A binder for this site has to cover exposed hydrocarbon and an aromatic ring while accommodating the charged side chains and backbone groups among them. Burying nonpolar surface is generally favorable, but a polar group stripped of water needs a new partner. The target is a BMC domain-containing protein from Mycobacteriales, and the site spans a helix and neighboring strands.

Target sequence: MSEALGMIEVRGIASAVDAADAAVKSANVDVVGWKNVGSGIHAVFLRGDVGAVKAATDAAANSVGMLGSDLLVGVHVIARPHEDTQRLLDGYLGTAPAGRGKSA

The starting binder, a 70-residue minibinder: SEVRILEESEDGSTIVFEAEFGPDEYVPLFIDLKEGIVTLRDSNGNVKQIKNKSLARILARELSEEAAAQ

Structure prediction before any mutation:
Amino acid sequence: MSEALGMIEVRGIASAVDAADAAVKSANVDVVGWKNVGSGIHAVFLRGDVGAVKAATDAAANSVGMLGSDLLVGVHVIARPHEDTQRLLDGYLGTAPAGRGKSA
Amino acid sequence: SEVRILEESEDGSTIVFEAEFGPDEYVPLFIDLKEGIVTLRDSNGNVKQIKNKSLARILARELSEEAAAQ
Repeated sequence: MSEALGMIEVRGIASAVDAADAAVKSANVDVVGWKNVGSGIHAVFLRGDVGAVKAATDAAANSVGMLGSDLLVGVHVIARPHEDTQRLLDGYLGTAPAGRGKSA
Repeated sequence: SEVRILEESEDGSTIVFEAEFGPDEYVPLFIDLKEGIVTLRDSNGNVKQIKNKSLARILARELSEEAAAQ
């Protein structure tokens, strides 16, 4: 409930794997989901403290930017997701009721 | 389609995907579920290996579902 949510939208599976790797190596975050959102765009979902999620998404964006200028589609950080958002995300990512810190 | 399964070990612990990297560009993606290793060889021949059990499990599940849905 108190964990931040990060999302990194990247063009191409290979670039999205690079983003996920950079994120988890740069900060104490977990990869909690991955989704194909269409048009060759893949979203990587992260959870952790807000500072960690911000650092991880920054590192991922930088790493992807070094691969190519058009590969990063978006970065989103929600510091305190609403309860409804967390429930929708858990259903979307296929995680229930376990696997998530205190909200597990 | 962006992904399909190329190979799978007999015990299911190793899966090789062919994954779309860009338009008309496909690369192999190797997932070792026992060791939690994701290995990617890009079109330039560079190899990246990521040891992360959560990522390996999530990718194997999502890419297998995507491959099956085609």

All structures and binding changes here are computed, reflecting how a model judges each variant's interface, and none is measured. Every mutation is in the binder, and each design is built on and compared with the current lead, initially the starting binder.

What does asparagine in place of Ile50 do?

Prediction: The design is predicted to bind worse. Ile50, on a binder strand, rests against target Asp21, and with asparagine the model cannot place the binder reliably. A polar amide probably substitutes poorly for that hydrocarbon packing.

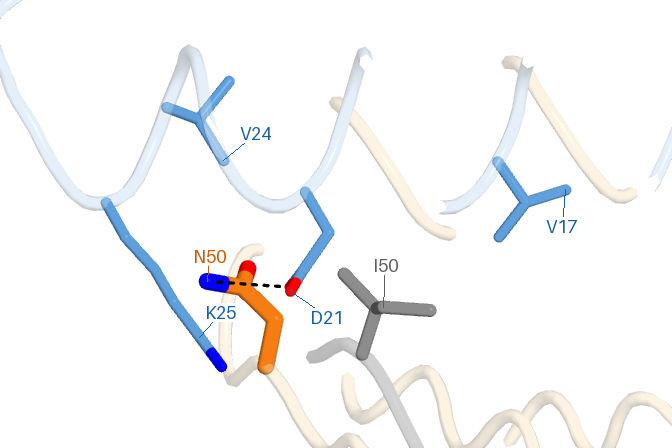
Asparagine in place of Ile50 near target Val17, Asp21, Val24 and Lys25, with the old side chain gray, the new one orange and target residues blue. These views use one predicted model apiece and draw its polar contacts as dashes; the discussion ignores those that don't recur across predictions.

How about serine in place of Glu2, tryptophan in place of Leu59 and valine in place of Glu62?

Prediction: Predicted affinity decreases, and no dependable pose emerges. In the current lead, Glu2 only grazes the target, while helix residues Leu59 and Glu62 lie against target Trp34, and Glu62 forms a salt bridge with target Lys35. Crowding or the missing charge could be responsible.

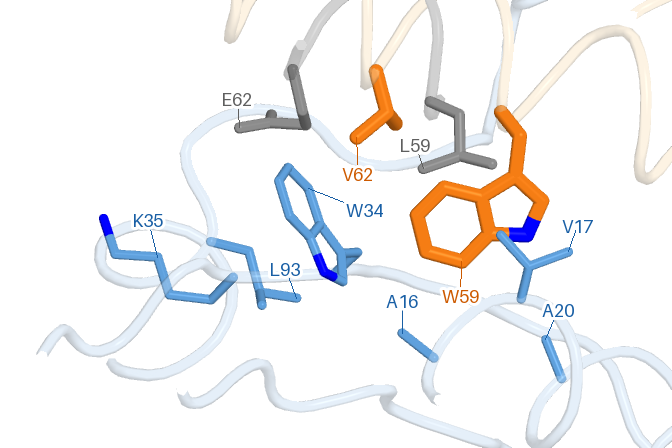
Tryptophan in place of Leu59 and valine in place of Glu62, near target Trp34 and Lys35.

What follows from glutamine in place of Glu2 and methionine in place of both Leu40 and Ile58?

Prediction: The design underperforms in silico. Leu40 had touched target Ala14, and Ile58 had covered the target strand from Val31 to Trp34. The pose becomes uncertain, perhaps because flexible methionines define the surface less well.

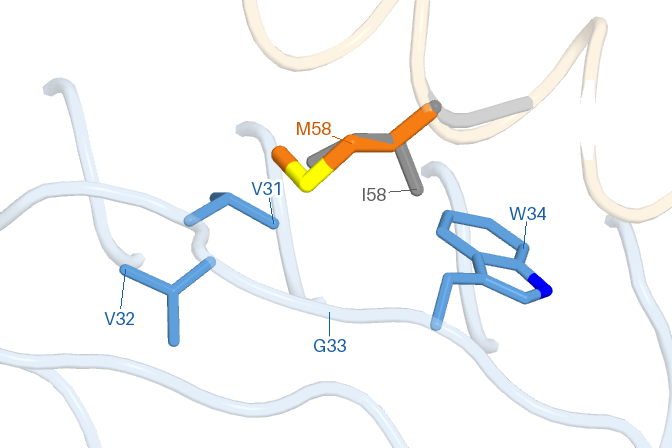
Methionine in place of Ile58, beside target Val31 through Trp34.

What about glutamate in place of Ser1, serine in place of Glu7 and alanine in place of Lys48?

Prediction: Predicted binding is reduced, with no trustworthy placement. Only Lys48 had a steady contact, a salt bridge with target Asp18. Its loss is the likeliest cause, though it is not tested alone.

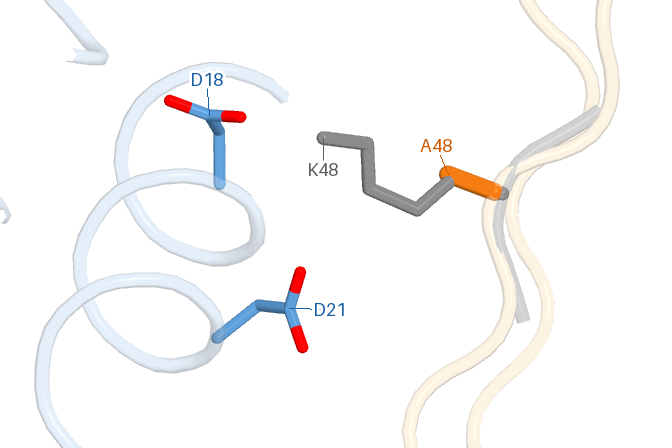
Alanine in place of Lys48, near target Asp18 and Asp21.

How does arginine in place of Glu62 fare?

Prediction: It is predicted to weaken binding, and the model settles on no clear complex. A positive side chain replaces the acidic partner of target Lys35, plausibly turning attraction into repulsion.

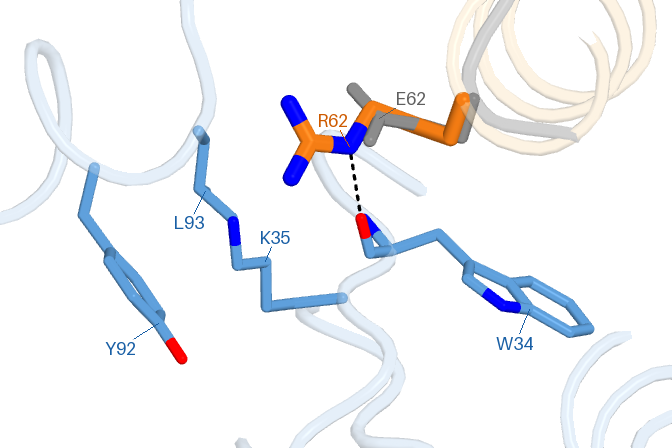
Arginine in place of Glu62, near target Trp34, Lys35, Tyr92 and Leu93.

What happens with aspartate in place of Phe21?

Prediction: Predicted affinity increases, and this becomes the current lead. The phenylalanine, on a binder strand, leaned on target Ala14. Aspartate touches target Ile13 and hydrogen-bonds to the backbone of Ile13 and Ala14, while binder Leu29 also reaches Ile13. These target residues begin a helix, whose unpaired backbone NH groups likely welcome a carboxylate cap.

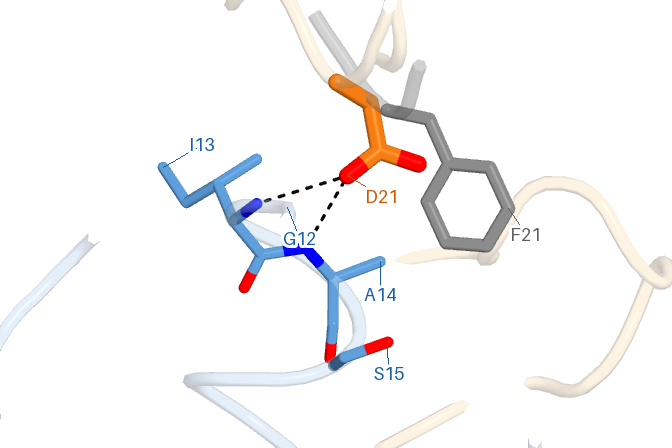
Aspartate in place of Phe21, beside target Gly12 through Ser15.

And leucine in place of Asp21, with valine in place of Glu62?

Prediction: The pair is predicted to bind worse and leaves the pose unresolved. These hydrocarbon side chains can neither cap the target helix nor form a salt bridge with target Lys35, and either loss may matter.

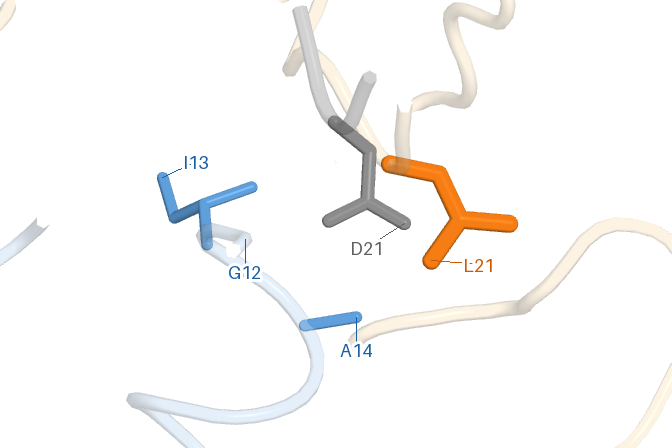
Leucine in place of Asp21, laid onto the earlier design's pose near target Gly12, Ile13 and Ala14.

What comes of isoleucine in place of Leu55 and valine in place of Ile58?

Prediction: The design outperforms the current lead in silico by a wide margin and replaces it. Leu55 touched target Ala20 and Trp34, whereas Ile55 meets Ala20, Val24 and Val31. The smaller Val58 keeps target Gly33 and Trp34. Binder Glu62 gains a hydrogen bond to target Asn36's backbone, and binder Glu65 pairs with target Lys35. Together the mutations seem to seat the binder helix better.

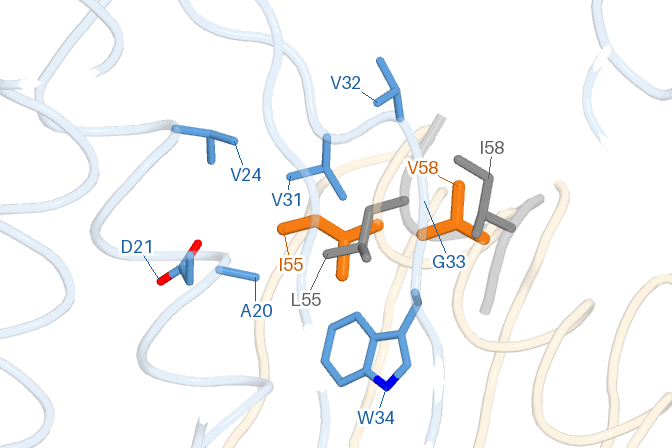
Isoleucine in place of Leu55 and valine in place of Ile58, near target Ala20, Val24, Val31 and Trp34.

Does tyrosine in place of Phe30 matter?

Prediction: Predicted binding is improved, and the mutation is carried forward. Neither ring at this strand position steadily touches the target, so the contacts do not explain the gain.

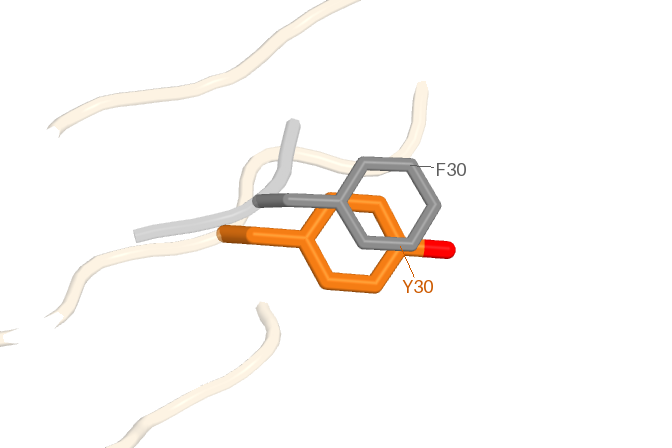
Tyrosine in place of Phe30, with no target residue close enough to draw.

What is the effect of phenylalanine in place of Ile55?

Prediction: Predicted affinity decreases sharply. The ring keeps target Ala20 and Val31 but trades Val24 for Trp34. Binder Leu40 and Ile50 lose target Val17, and binder Glu62 loses its bond to target Asn36, suggesting that the extra bulk shifts the whole interface.

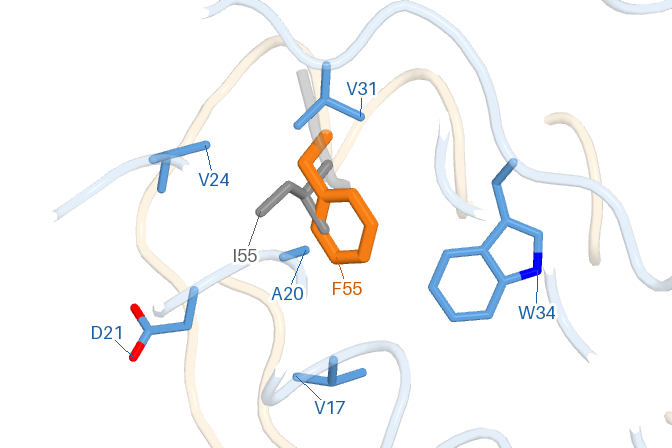
Phenylalanine in place of Ile55, among target Ala20, Val24, Val31 and Trp34.

How about phenylalanine in place of Ala19, isoleucine in place of Glu20 and serine in place of Asp42?

Prediction: The combination is predicted to weaken binding. All the original residues merely brushed the target. Phe19 now presses on target Ile13 and His42, while Ile20 and Ser42 make no lasting contact. Binder Asp21 loses its helix-capping bonds, and a new bond from binder Asp24 to target Ile13's backbone apparently fails to compensate.

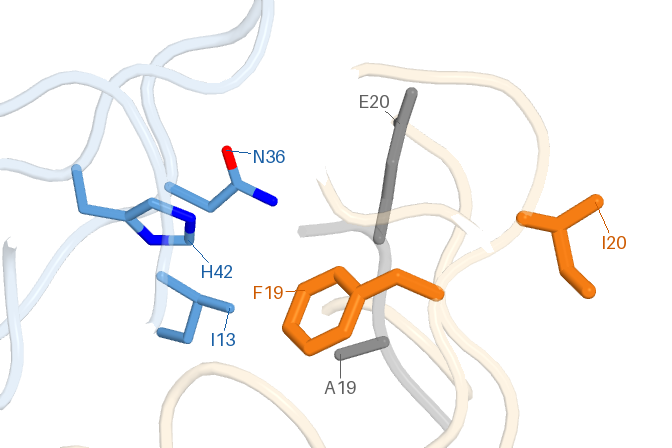
Phenylalanine in place of Ala19 and isoleucine in place of Glu20, near target Ile13, Asn36 and His42.

What do threonine in place of Ile15 and valine in place of Ile50 do?

Prediction: Predicted binding is essentially unchanged, and the current lead stays. Binder position 15 makes no steady contact, and valine meets target Val17 and Asp21 as isoleucine does, so the shorter hydrocarbon seems sufficient.

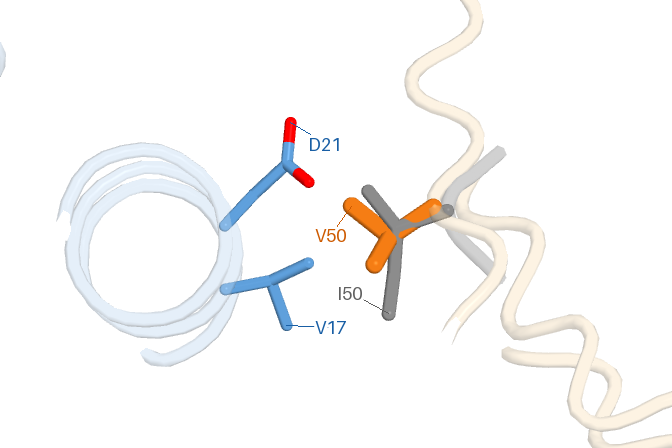
Valine in place of Ile50, beside target Val17 and Asp21.

And threonine in place of Gln49?

Prediction: Predicted affinity holds about level, and the mutation is not kept. Although this strand position lies between interface residues, neither side chain engages the target steadily.

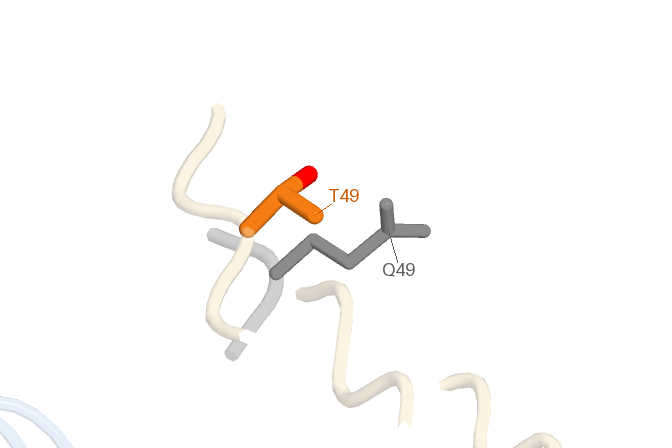
Threonine in place of Gln49, with no target residue within drawing range.

What follows from tyrosine in place of Glu10, valine in place of Asp42 and aspartate in place of Val58?

Prediction: The design is predicted to bind far worse. Tyr10 stays off the interface and Val42 gains target Ala14, but Asp58 gives up the target's Val32 to Trp34 stretch and only skims Val31. The binder helix also loses polar links to target Asp30, Lys35 and Asn36. A charge at this snug position is the probable culprit.

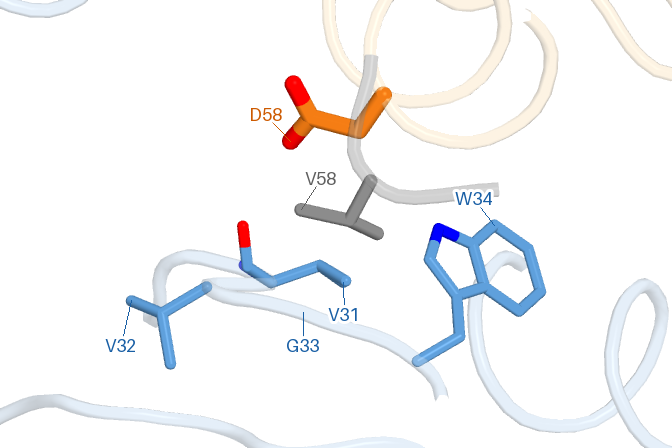
Aspartate in place of Val58, near target Val31 through Trp34.

How does glycine in place of Asp24 fare?

Prediction: It performs about the same in silico, so the current lead stands. This binder loop position has no persistent target contact with either residue.

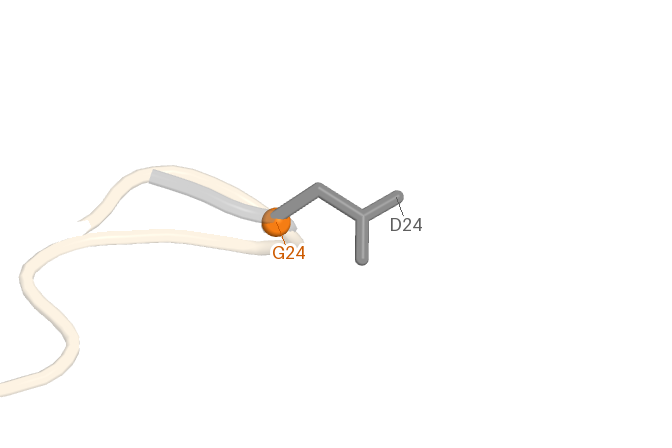
Glycine in place of Asp24, with no target residue near enough to show.

What about arginine in place of Pro28, valine in place of Ile50 and glutamate in place of Arg61?

Prediction: The set is predicted to strengthen binding and becomes the current lead. Arg28, like the proline, makes no steady contact, Val50 retains target Val17 and Asp21, and Glu61 drops arginine's hydrogen bond to target Gly94. Target Ile13 gains binder Leu40 but loses Leu29 and Leu63, and binder Asp21 loses its bond to target Ala14. These contacts offer no clear reason for the gain.

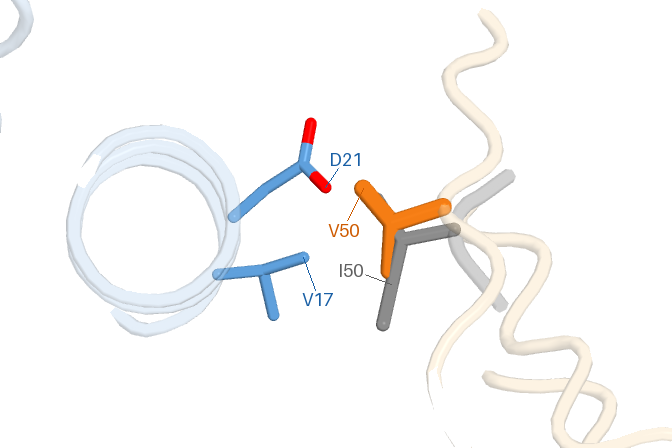
Valine in place of Ile50, next to target Val17 and Asp21.

What happens with aspartate in place of Ile55 and isoleucine in place of Val58?

Prediction: Predicted binding is greatly reduced. Asp55 keeps target Val31 but loses Ala20 and Val24, Ile58 trades target Trp34 for Val31, and binder Ser54 loses its hydrogen bond to target Asp30. A carboxylate facing a nonpolar patch is the likelier problem, though the mutations are not separated.

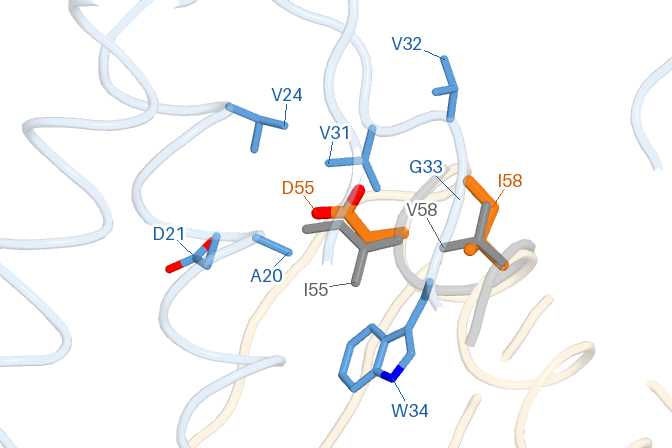
Aspartate in place of Ile55 and isoleucine in place of Val58, near target Ala20, Val24, Val31 and Trp34.

The best design overall carries Asp21, Arg28, Tyr30, Val50, Ile55, Val58 and Glu61. It is predicted to bind far better than the starting binder, with a confidently modelled interface.

Its sequence: SEVRILEESEDGSTIVFEAEDGPDEYVRLYIDLKEGIVTLRDSNGNVKQVKNKSIARVLAEELSEEAAAQ

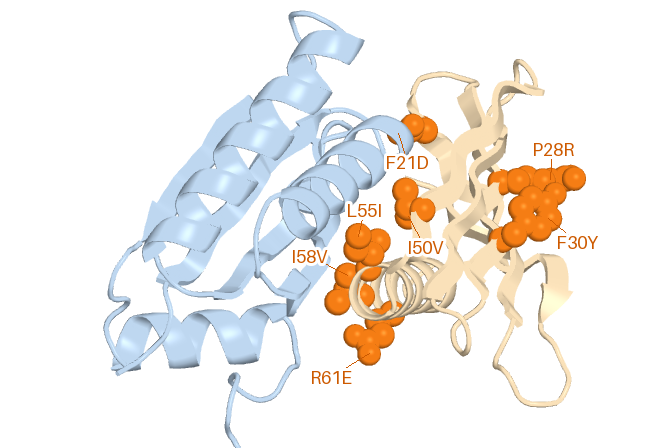
The whole final complex, with the target pale blue, the binder pale orange and side chains that differ from the start as orange spheres.

For this target, the predictions favor a compact, branched hydrophobic center. Binder Ile55 fits target Ala20, Val24 and Val31, while binder Val58 and Leu59 cover the strand around target Trp34. Valine or isoleucine at binder position 50 meets target Val17 and Asp21, and binder Leu40 meets target Ile13 and Ala14.

Around that center, they favor matched polar partners: binder Asp21 at the start of the target helix, Lys48 opposite target Asp18, Glu62 and Glu65 opposite target Lys35, and Ser54 and Glu66 hydrogen-bonding to target Asp30 and Asn36, respectively. Binder Tyr30 is also favored, without direct contact.

The predictions argue against phenylalanine at binder position 55, asparagine at 50 and a positive charge at 62. Less directly, since other mutations came along, they discourage aspartate at 55 or 58 and removing the charges at 21, 48 or 62.